The target is a bacterial MazF family transcriptional regulator: MRRGEIYRTREAAPERGHKPGYYVVVSRDFIAAHDQIATVVCAPVYSEVLGIPTEIILEPAQGVHHRSAVRCDFLMLMFKSRLTSLVGALSSTKLRDLDLALRIALDLEVPR

The starting antibody Fv, with its heavy (HC) and light (LC) chains each numbered sequentially, is: VH: QITLKESGPTLVKPTQTLTLTCTFSGFSLATDLFIASWIRQPPGKALEWLASIFTDDKKWYNPSLKSRLTVTKDTSKNQVVLTMTNMDPVDTATYYCARQFGLSFAYWGQGTLVTVSS VL: DIQMTQSPSSLSTSVGDRVTITCRASQDIEDLLAWYQQKPGKAPKLLIYDADGLDSGVASRFSGSGSGTDFTFTISSLQPEDVATYFCQQTFSDTRTFGQGTKLEIK

Here is the predicted structure of the unmutated complex.
Amino acid sequence: MRRGEIYRTREAAPERGHKPGYYVVVSRDFIAAHDQIATVVCAPVYSEVLGIPTEIILEPAQGVHHRSAVRCDFLMLMFKSRLTSLVGALSSTKLRDLDLALRIALDLEVPR
Amino acid sequence: QITLKESGPTLVKPTQTLTLTCTFSGFSLATDLFIASWIRQPPGKALEWLASIFTDDKKWYNPSLKSRLTVTKDTSKNQVVLTMTNMDPVDTATYYCARQFGLSFAYWGQGTLVTVSS
Amino acid sequence: DIQMTQSPSSLSTSVGDRVTITCRASQDIEDLLAWYQQKPGKAPKLLIYDADGLDSGVASRFSGSGSGTDFTFTISSLQPEDVATYFCQQTFSDTRTFGQGTKLEIK
């Protein structure tokens, strides 16, 4: 598992009504690829596009069925075991967009 | 406008190795990260998934056929290549390449019929 | 492997009729099921993803429903161009498996 990969989750146990969804791995590769680290930070993918600077737009060319948005304002810690189905990954251009979106979302210094 | 096209031999003798090529248009294996797959369909039978490759060289094989299958990419030619060893008449099928959107095969090539006979 | 069983194996009905095809998985696959249309001599075409999601450019008369082990594909009003074989596929496991198909014909 590497930063920028896009995964589909499985549903939780039947008694817990979690909707499955698509998630982008945002943790650095040392964390994402480490076999003994059970969790990873992800940004969710939504079909609704808000048009804000903390979103990365995905088009069908990136392996989604419809235009979608990666929402960097909604970062979440996820068990790697729930990221069961690899869908695709962000291109190098989209990874640079991700870096910028994360800095804005976390109120970090934005490079000039 | 993503398109996929299978190419390779249409007739193979038993025990020979089959090599099929899928050529992609509308995107680049050098810059785009996606999952490509090989699926076959014996005449009048169900589809059978064979192998998948993620363009960073992660690979998955059908466990029942894993020892006979190799999938690779050639980014300079915008191609994914399937190799299947020790062909048998039961391997006669139409072979498809496909590209995955979400978890599903959204784009398919036209398919190529491969006949295995003496 | 996860086995997919479709019913019926063939169906003959009239233009304008409602068509229902079912697919049963050998284990819980959540909503991770796709439906494909295949016309003679052609590659499969994706219609439905994730049990009920309509793929881009697919006519609204096609629909899917279900979760767990039991899934349904529906054509609300059959058109002449819908003559094809229809397949379900589970996408829960990396080892993708397909139903045997349902051949749909017009009377």

Every structure and outcome here is a computed view of the interface, and none comes from a laboratory measurement.

What happens with HC I35->N/F54->Y, in CDR-H1 and CDR-H2?

Predicted affinity falls sharply, and the starting design remains the incumbent. HC I35 originally rests against target L86 and V87, while HC F54 lies against target E5, L86, G88 and A89. The new design yields no reliable binding pose, so its contacts cannot be read. Added polarity may suit this largely nonpolar strand poorly, but neither swap can be blamed alone.

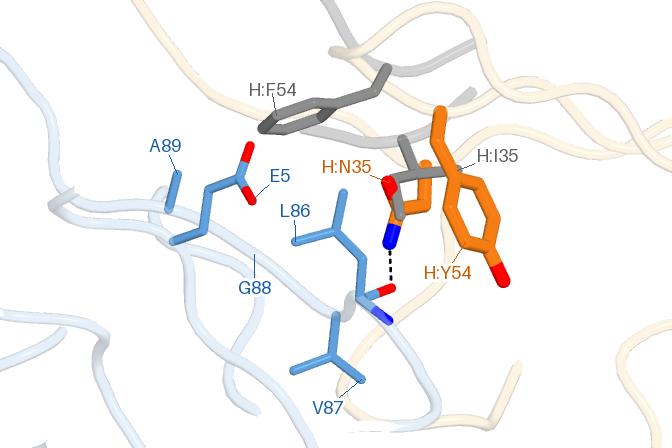
HC I35->N/F54->Y is shown with target E5 and L86 to A89, with old side chains gray, new ones orange and target residues blue. Throughout, dashed lines are the polar contacts of just the one model drawn; the text goes by what most predictions agree on, which may be fewer bonds.

How does LC E30->Y, in CDR-L1, compare with the start?

It ranks higher and becomes the incumbent. The glutamate touches target R10 but sits near the like charge of target E11. Tyrosine lies against both, probably relieving the repulsion while offering a broad surface to their long side chains. Nearby, LC L32 gains contact with target R10 and LC F92 gains a backbone hydrogen bond to it, although some contacts with target G63 to H65 are lost.

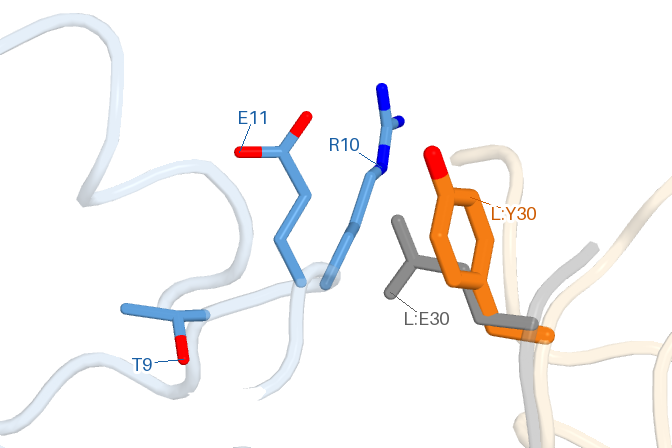
LC E30->Y is shown beside target T9, R10 and E11.

What does HC W60->I do in CDR-H2?

It is expected to reduce affinity greatly, so tryptophan stays. In the incumbent, its ring leans on target L86, whereas with isoleucine the complex cannot be placed with confidence. A smaller, branched side chain may be unable to replace the aromatic surface, either against the target or within the antibody.

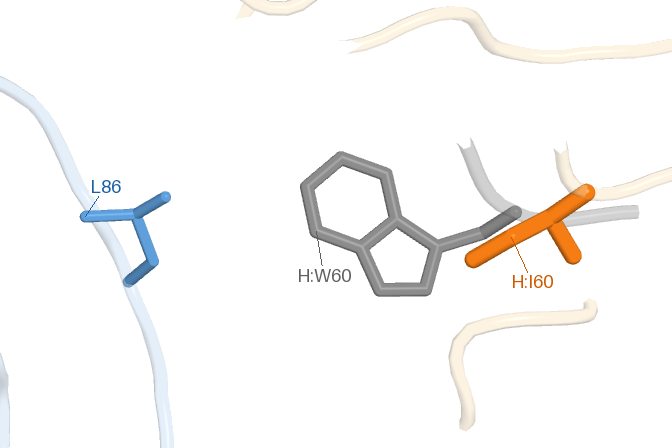
HC W60->I appears with target L86.

What about the framework swap LC Y49->L?

Predicted affinity is about unchanged, and the incumbent stands. Tyrosine contacts target H65 and H66 and hydrogen bonds to the latter, while leucine makes no lasting contact. Elsewhere, hydrogen bonds appear to target E11 and K19, and salt bridges drop out between HC K58 and target E5 and between LC D31 and target R8. These gains and losses may offset one another.

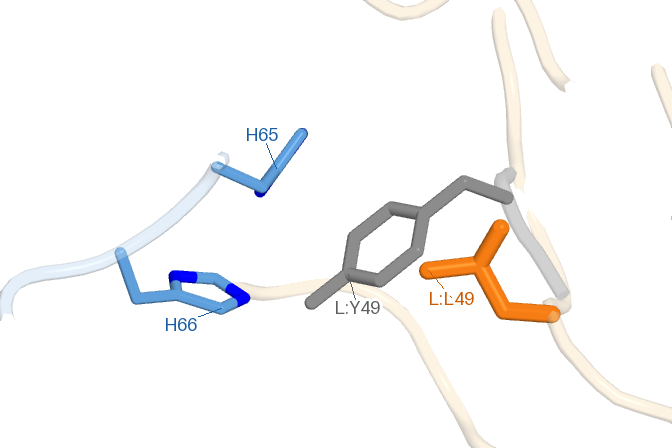
LC Y49->L is drawn with target H65 and H66.

How does HC L33->F fare in CDR-H1?

Predicted affinity rises, and the swap is carried forward. Leucine reaches only target A89, but phenylalanine stretches along L86, V87, G88 and A89. A flat ring plausibly suits this strand because the glycine leaves its backbone accessible. HC I35 gives up its contacts with target L86 and V87, so the ring partly takes over from a neighbor.

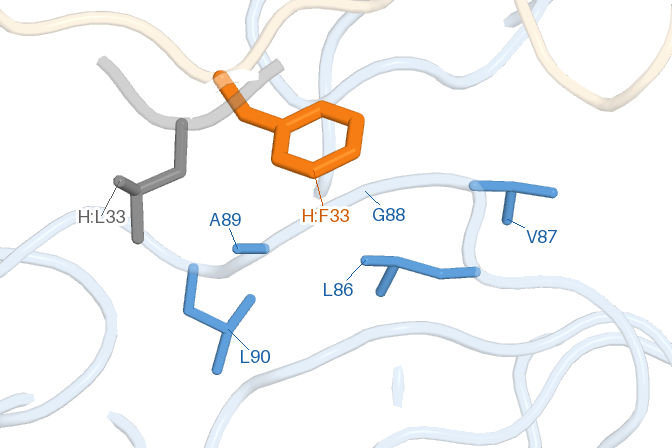
HC L33->F is shown along target L86 to L90.

What comes of pairing HC S104->Y/LC L32->Q, in CDR-H3 and CDR-L1?

The design ranks lower and is set aside. Tyrosine settles against target H65, which serine only grazes, and glutamine trades leucine's contact with target R10 for a hydrogen bond to R8 and contact with P20. However, the backbone hydrogen bonds from HC F101 to target H65 and from HC G102 to target G63 disappear. Unseating CDR-H3 may outweigh the gains, though the effects of the swaps cannot be separated.

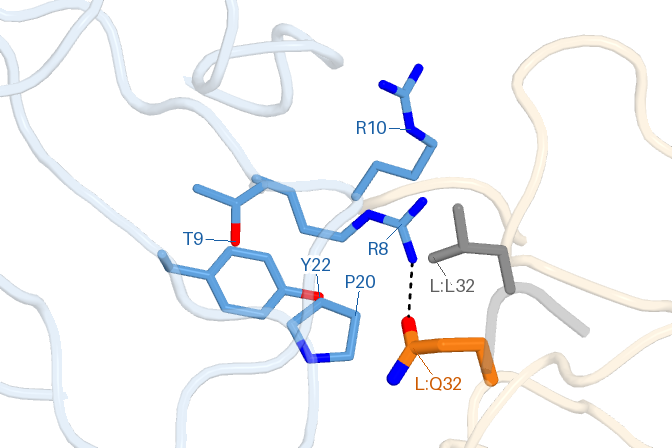
LC L32->Q appears among target R8, T9, R10, P20 and Y22.

Does LC F92->Y, in CDR-L3, make a difference?

It ranks about level with the incumbent and is not kept. Either residue lies against target R10 and makes a backbone hydrogen bond with it. The added hydroxyl finds no partner on the target, which suggests that the shared ring and backbone do the work.

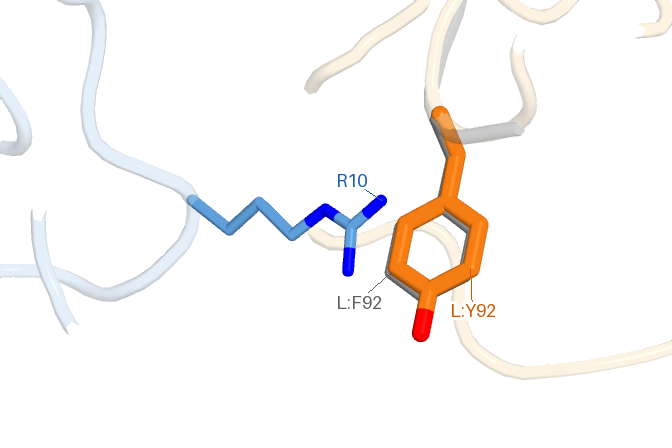
LC F92->Y is drawn beside target R10.

What is the effect of HC F54->D, in CDR-H2?

It is expected to reduce affinity, and phenylalanine is retained. The ring covers target L86, which the short, charged aspartate hardly reaches. A new salt bridge between HC D56 and target R2 apparently fails to make up for the lost nonpolar contact.

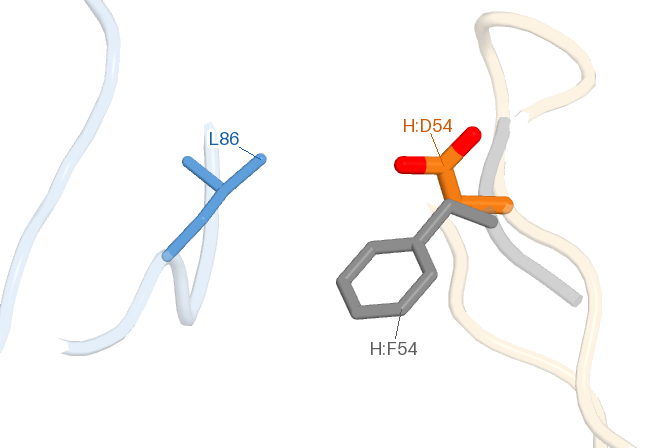
HC F54->D is shown near target L86.

Where does HC F101->Y, in CDR-H3, rank?

It ranks about the same, leaving the incumbent in place. Phenylalanine touches target P60, G63, V64 and H65, while tyrosine keeps just the P60 contact and the backbone hydrogen bond to H65. Some LC contacts with target H65 and H66 also go. That these losses cost so little hints that the ring's wide footprint contributes less than it appears to.

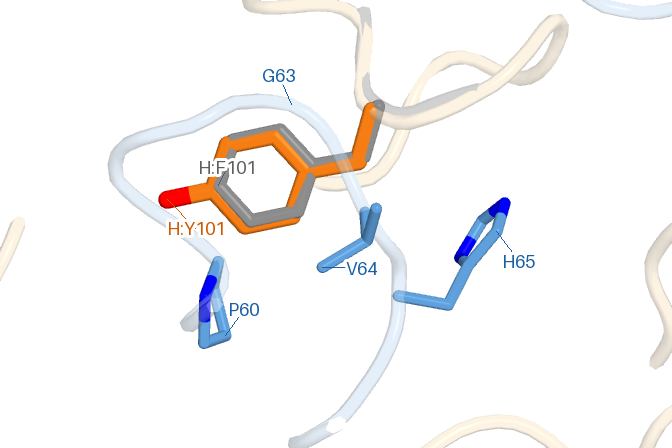
HC F101->Y appears with target P60, G63, V64 and H65.

What follows from LC D31->W, in CDR-L1?

Predicted affinity falls steeply, so aspartate stays. It forms a salt bridge with target R8 and touches P20. Tryptophan still touches P20 and reaches target A12, but cannot pair with the arginine's charge, and LC L54 also loses its backbone hydrogen bond to target H66. The missing charge is a likely cause, perhaps compounded by the bulk of the ring.

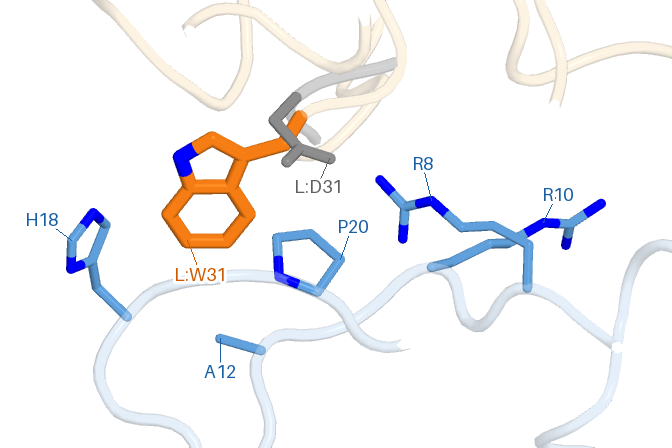
LC D31->W is shown among target R8, R10, A12, H18 and P20.

And LC L54->V, in CDR-L2?

Predicted affinity holds roughly steady, and the swap is not adopted. This position hydrogen bonds to target H66 through its backbone, which valine does just as leucine does. A main-chain contact would be expected to tolerate such a modest change of side chain.

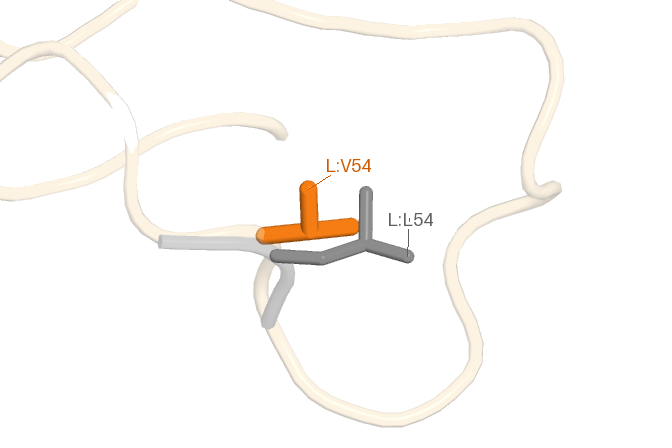
LC L54->V is shown with no target residue near enough to draw.

How does the design respond to HC G102->L, in CDR-H3?

It ranks far lower, and glycine is kept. The backbone hydrogen bond with target G63 survives, and leucine adds contacts with target Y22, V64 and V87. Meanwhile, HC F101 no longer rests on target H65, nor LC D31 on target P20. The contacts alone do not explain so large a drop. The loop may need a conformation that glycine adopts easily, or the space may be too tight for leucine.

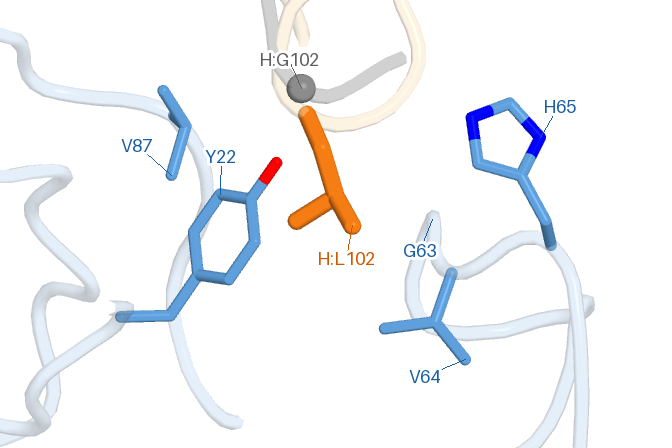
HC G102->L is drawn with target Y22, G63, V64, H65 and V87.

What does HC F101->A do in the same loop?

It is expected to enhance affinity, making this design the incumbent. Alanine gives up the ring's contacts with target P60, G63 and V64, yet still touches H65 and keeps the backbone hydrogen bond to it. HC R99 gains a hydrogen bond to the backbone of target P60, and HC L103 reaches target S85, while some LC contacts with target P20 and H66 fade. Removing the ring may let the loop settle more comfortably.

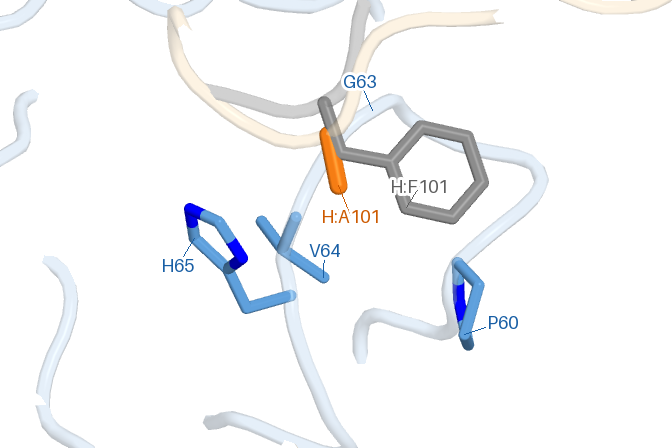
HC F101->A is shown beside target P60, G63, V64 and H65.

How does LC D55->Q, in CDR-L2, compare?

Predicted affinity barely moves, so the incumbent keeps aspartate. The longer glutamine hydrogen bonds to target H65, which aspartate only brushes in the incumbent. Such a bond may bring little net benefit if it merely replaces bonds to water.

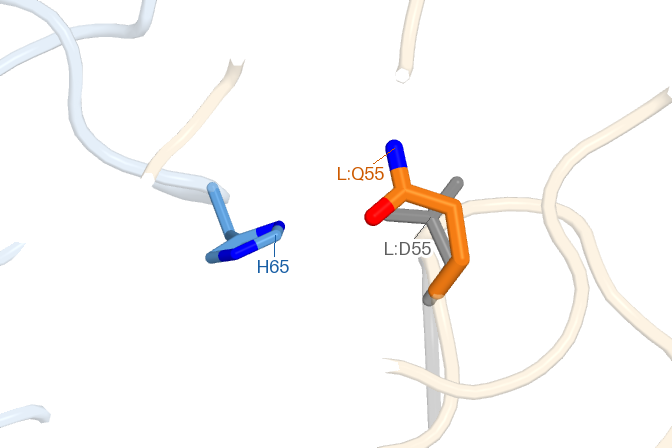
LC D55->Q appears next to target H65.

What happens when CDR-H2 carries HC T55->N/W60->Y?

The ranking is essentially unchanged, and neither swap goes forward. In this background, neither position holds a stable contact with the target, before or after. Since tyrosine is tolerated at HC 60 where isoleucine is not, an aromatic ring may help support the antibody's own structure, although the two are tested in different backgrounds.

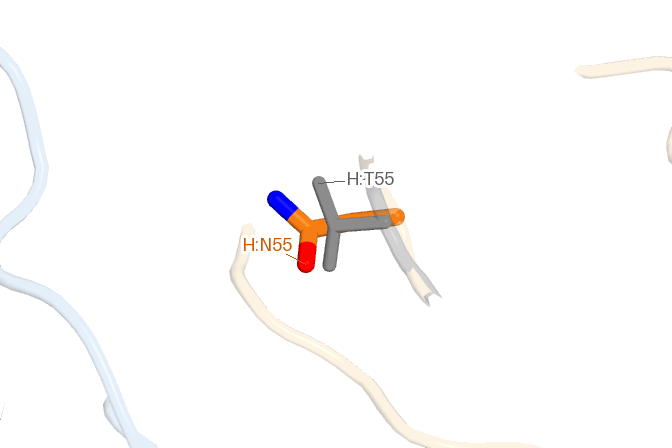
HC T55->N is shown with no target residue within drawing range.

What is the result of HC L103->Y, in CDR-H3?

It is expected to reduce affinity by a large margin, and leucine remains. Both side chains contact target S85 and V87, but with tyrosine the salt bridge between LC D31 and target R8 is lost. The larger ring may disturb the arginine's surroundings. Other LC contacts with target R8 and K19 do appear, however, so the contacts explain the drop only in part.

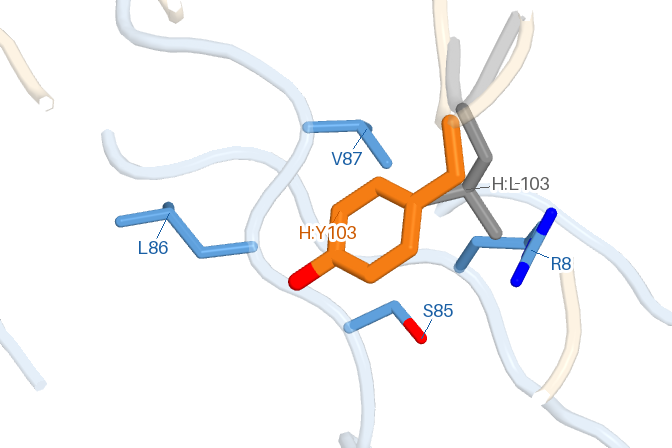
HC L103->Y is drawn with target R8, S85, L86 and V87.

How does HC R99->L/LC Y49->H, in CDR-H3 and the LC framework, turn out?

Predicted affinity falls, and the incumbent is unchanged. Leucine cannot make the arginine's hydrogen bond to the backbone of target P60. Histidine preserves the tyrosine's contact with target H65 and adds a hydrogen bond to H66. Losing the arginine is the likelier cause, given that LC 49 tolerates leucine in an earlier design, but neither swap is tested alone.

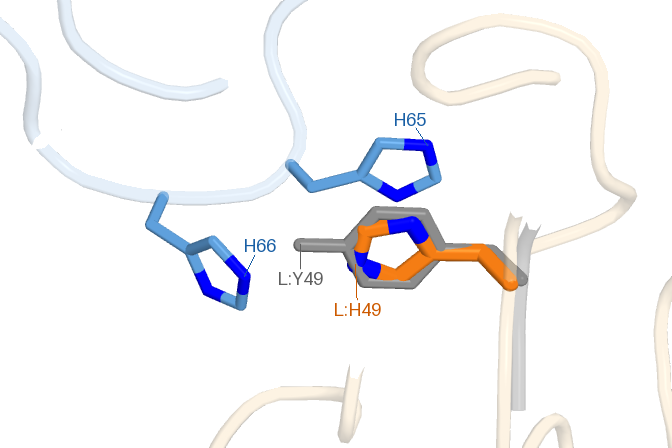
LC Y49->H appears beside target H65 and H66.

What about HC A101->L/LC L32->E, in CDR-H3 and CDR-L1?

This design ranks higher, and both swaps are kept. HC L101 retains alanine's contact and backbone hydrogen bond with target H65 and extends to P60 and G63. LC E32 still lies against target R10, as leucine does, and adds salt bridges to R8 and R10. Elsewhere, LC D52 pairs with target K19, while HC L103 leaves target S85 and V87. Better charge matching and a nonaromatic fit at HC 101 may each help, but their shares are unknown.

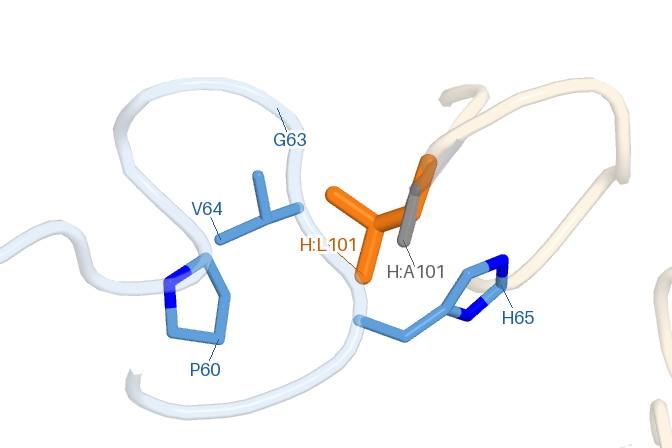
HC A101->L is shown with target P60, G63, V64 and H65.

Which design is best overall?

It carries HC L33->F/F101->L and LC E30->Y/L32->E, ranks far higher than the start, and has a confidently predicted interface. Its sequence is: VH: QITLKESGPTLVKPTQTLTLTCTFSGFSLATDFFIASWIRQPPGKALEWLASIFTDDKKWYNPSLKSRLTVTKDTSKNQVVLTMTNMDPVDTATYYCARQLGLSFAYWGQGTLVTVSS VL: DIQMTQSPSSLSTSVGDRVTITCRASQDIYDELAWYQQKPGKAPKLLIYDADGLDSGVASRFSGSGSGTDFTFTISSLQPEDVATYFCQQTFSDTRTFGQGTKLEIK

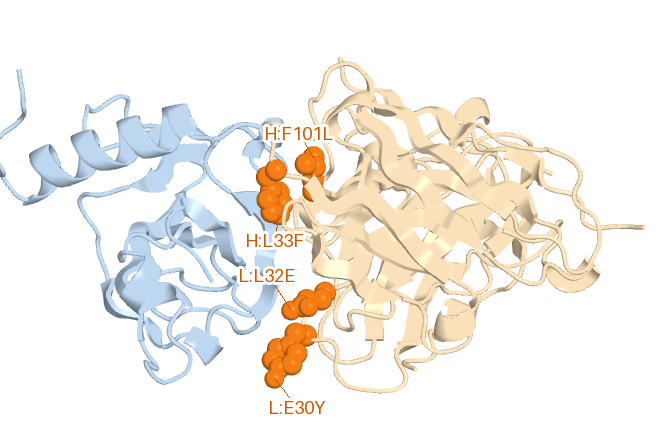
The whole final complex shows the target in pale blue and the binder in pale orange, with side chains that differ from the start as orange spheres.

What, then, does this target want from a binder?

Around target R8, R10 and K19, the predictions favor acidic side chains, supplied by LC D31, E32, D50 and D52. Aromatic rings at LC 30 and 92 lie against target R10, and tyrosine is preferred to an acid at LC 30, where target E11 is close. Along the target strand from L86 to A89, they favor nonpolar rings at HC 33 and 54, with an aromatic residue retained at HC 60.

The target segment from P60 to H66 is held largely through hydrogen bonds involving backbone atoms. Here the predictions favor arginine at HC 99, alanine or leucine at HC 101 and glycine at HC 102, followed by leucine at HC 103 beside target R8. They are indifferent to the single swaps tried at LC 49, 54 and 55. They disfavor added bulk at HC 102 or 103, tryptophan in place of the acid at LC 31, aspartate at HC 54 and isoleucine at HC 60, and they give little reason to prefer a design simply because it touches more of the target.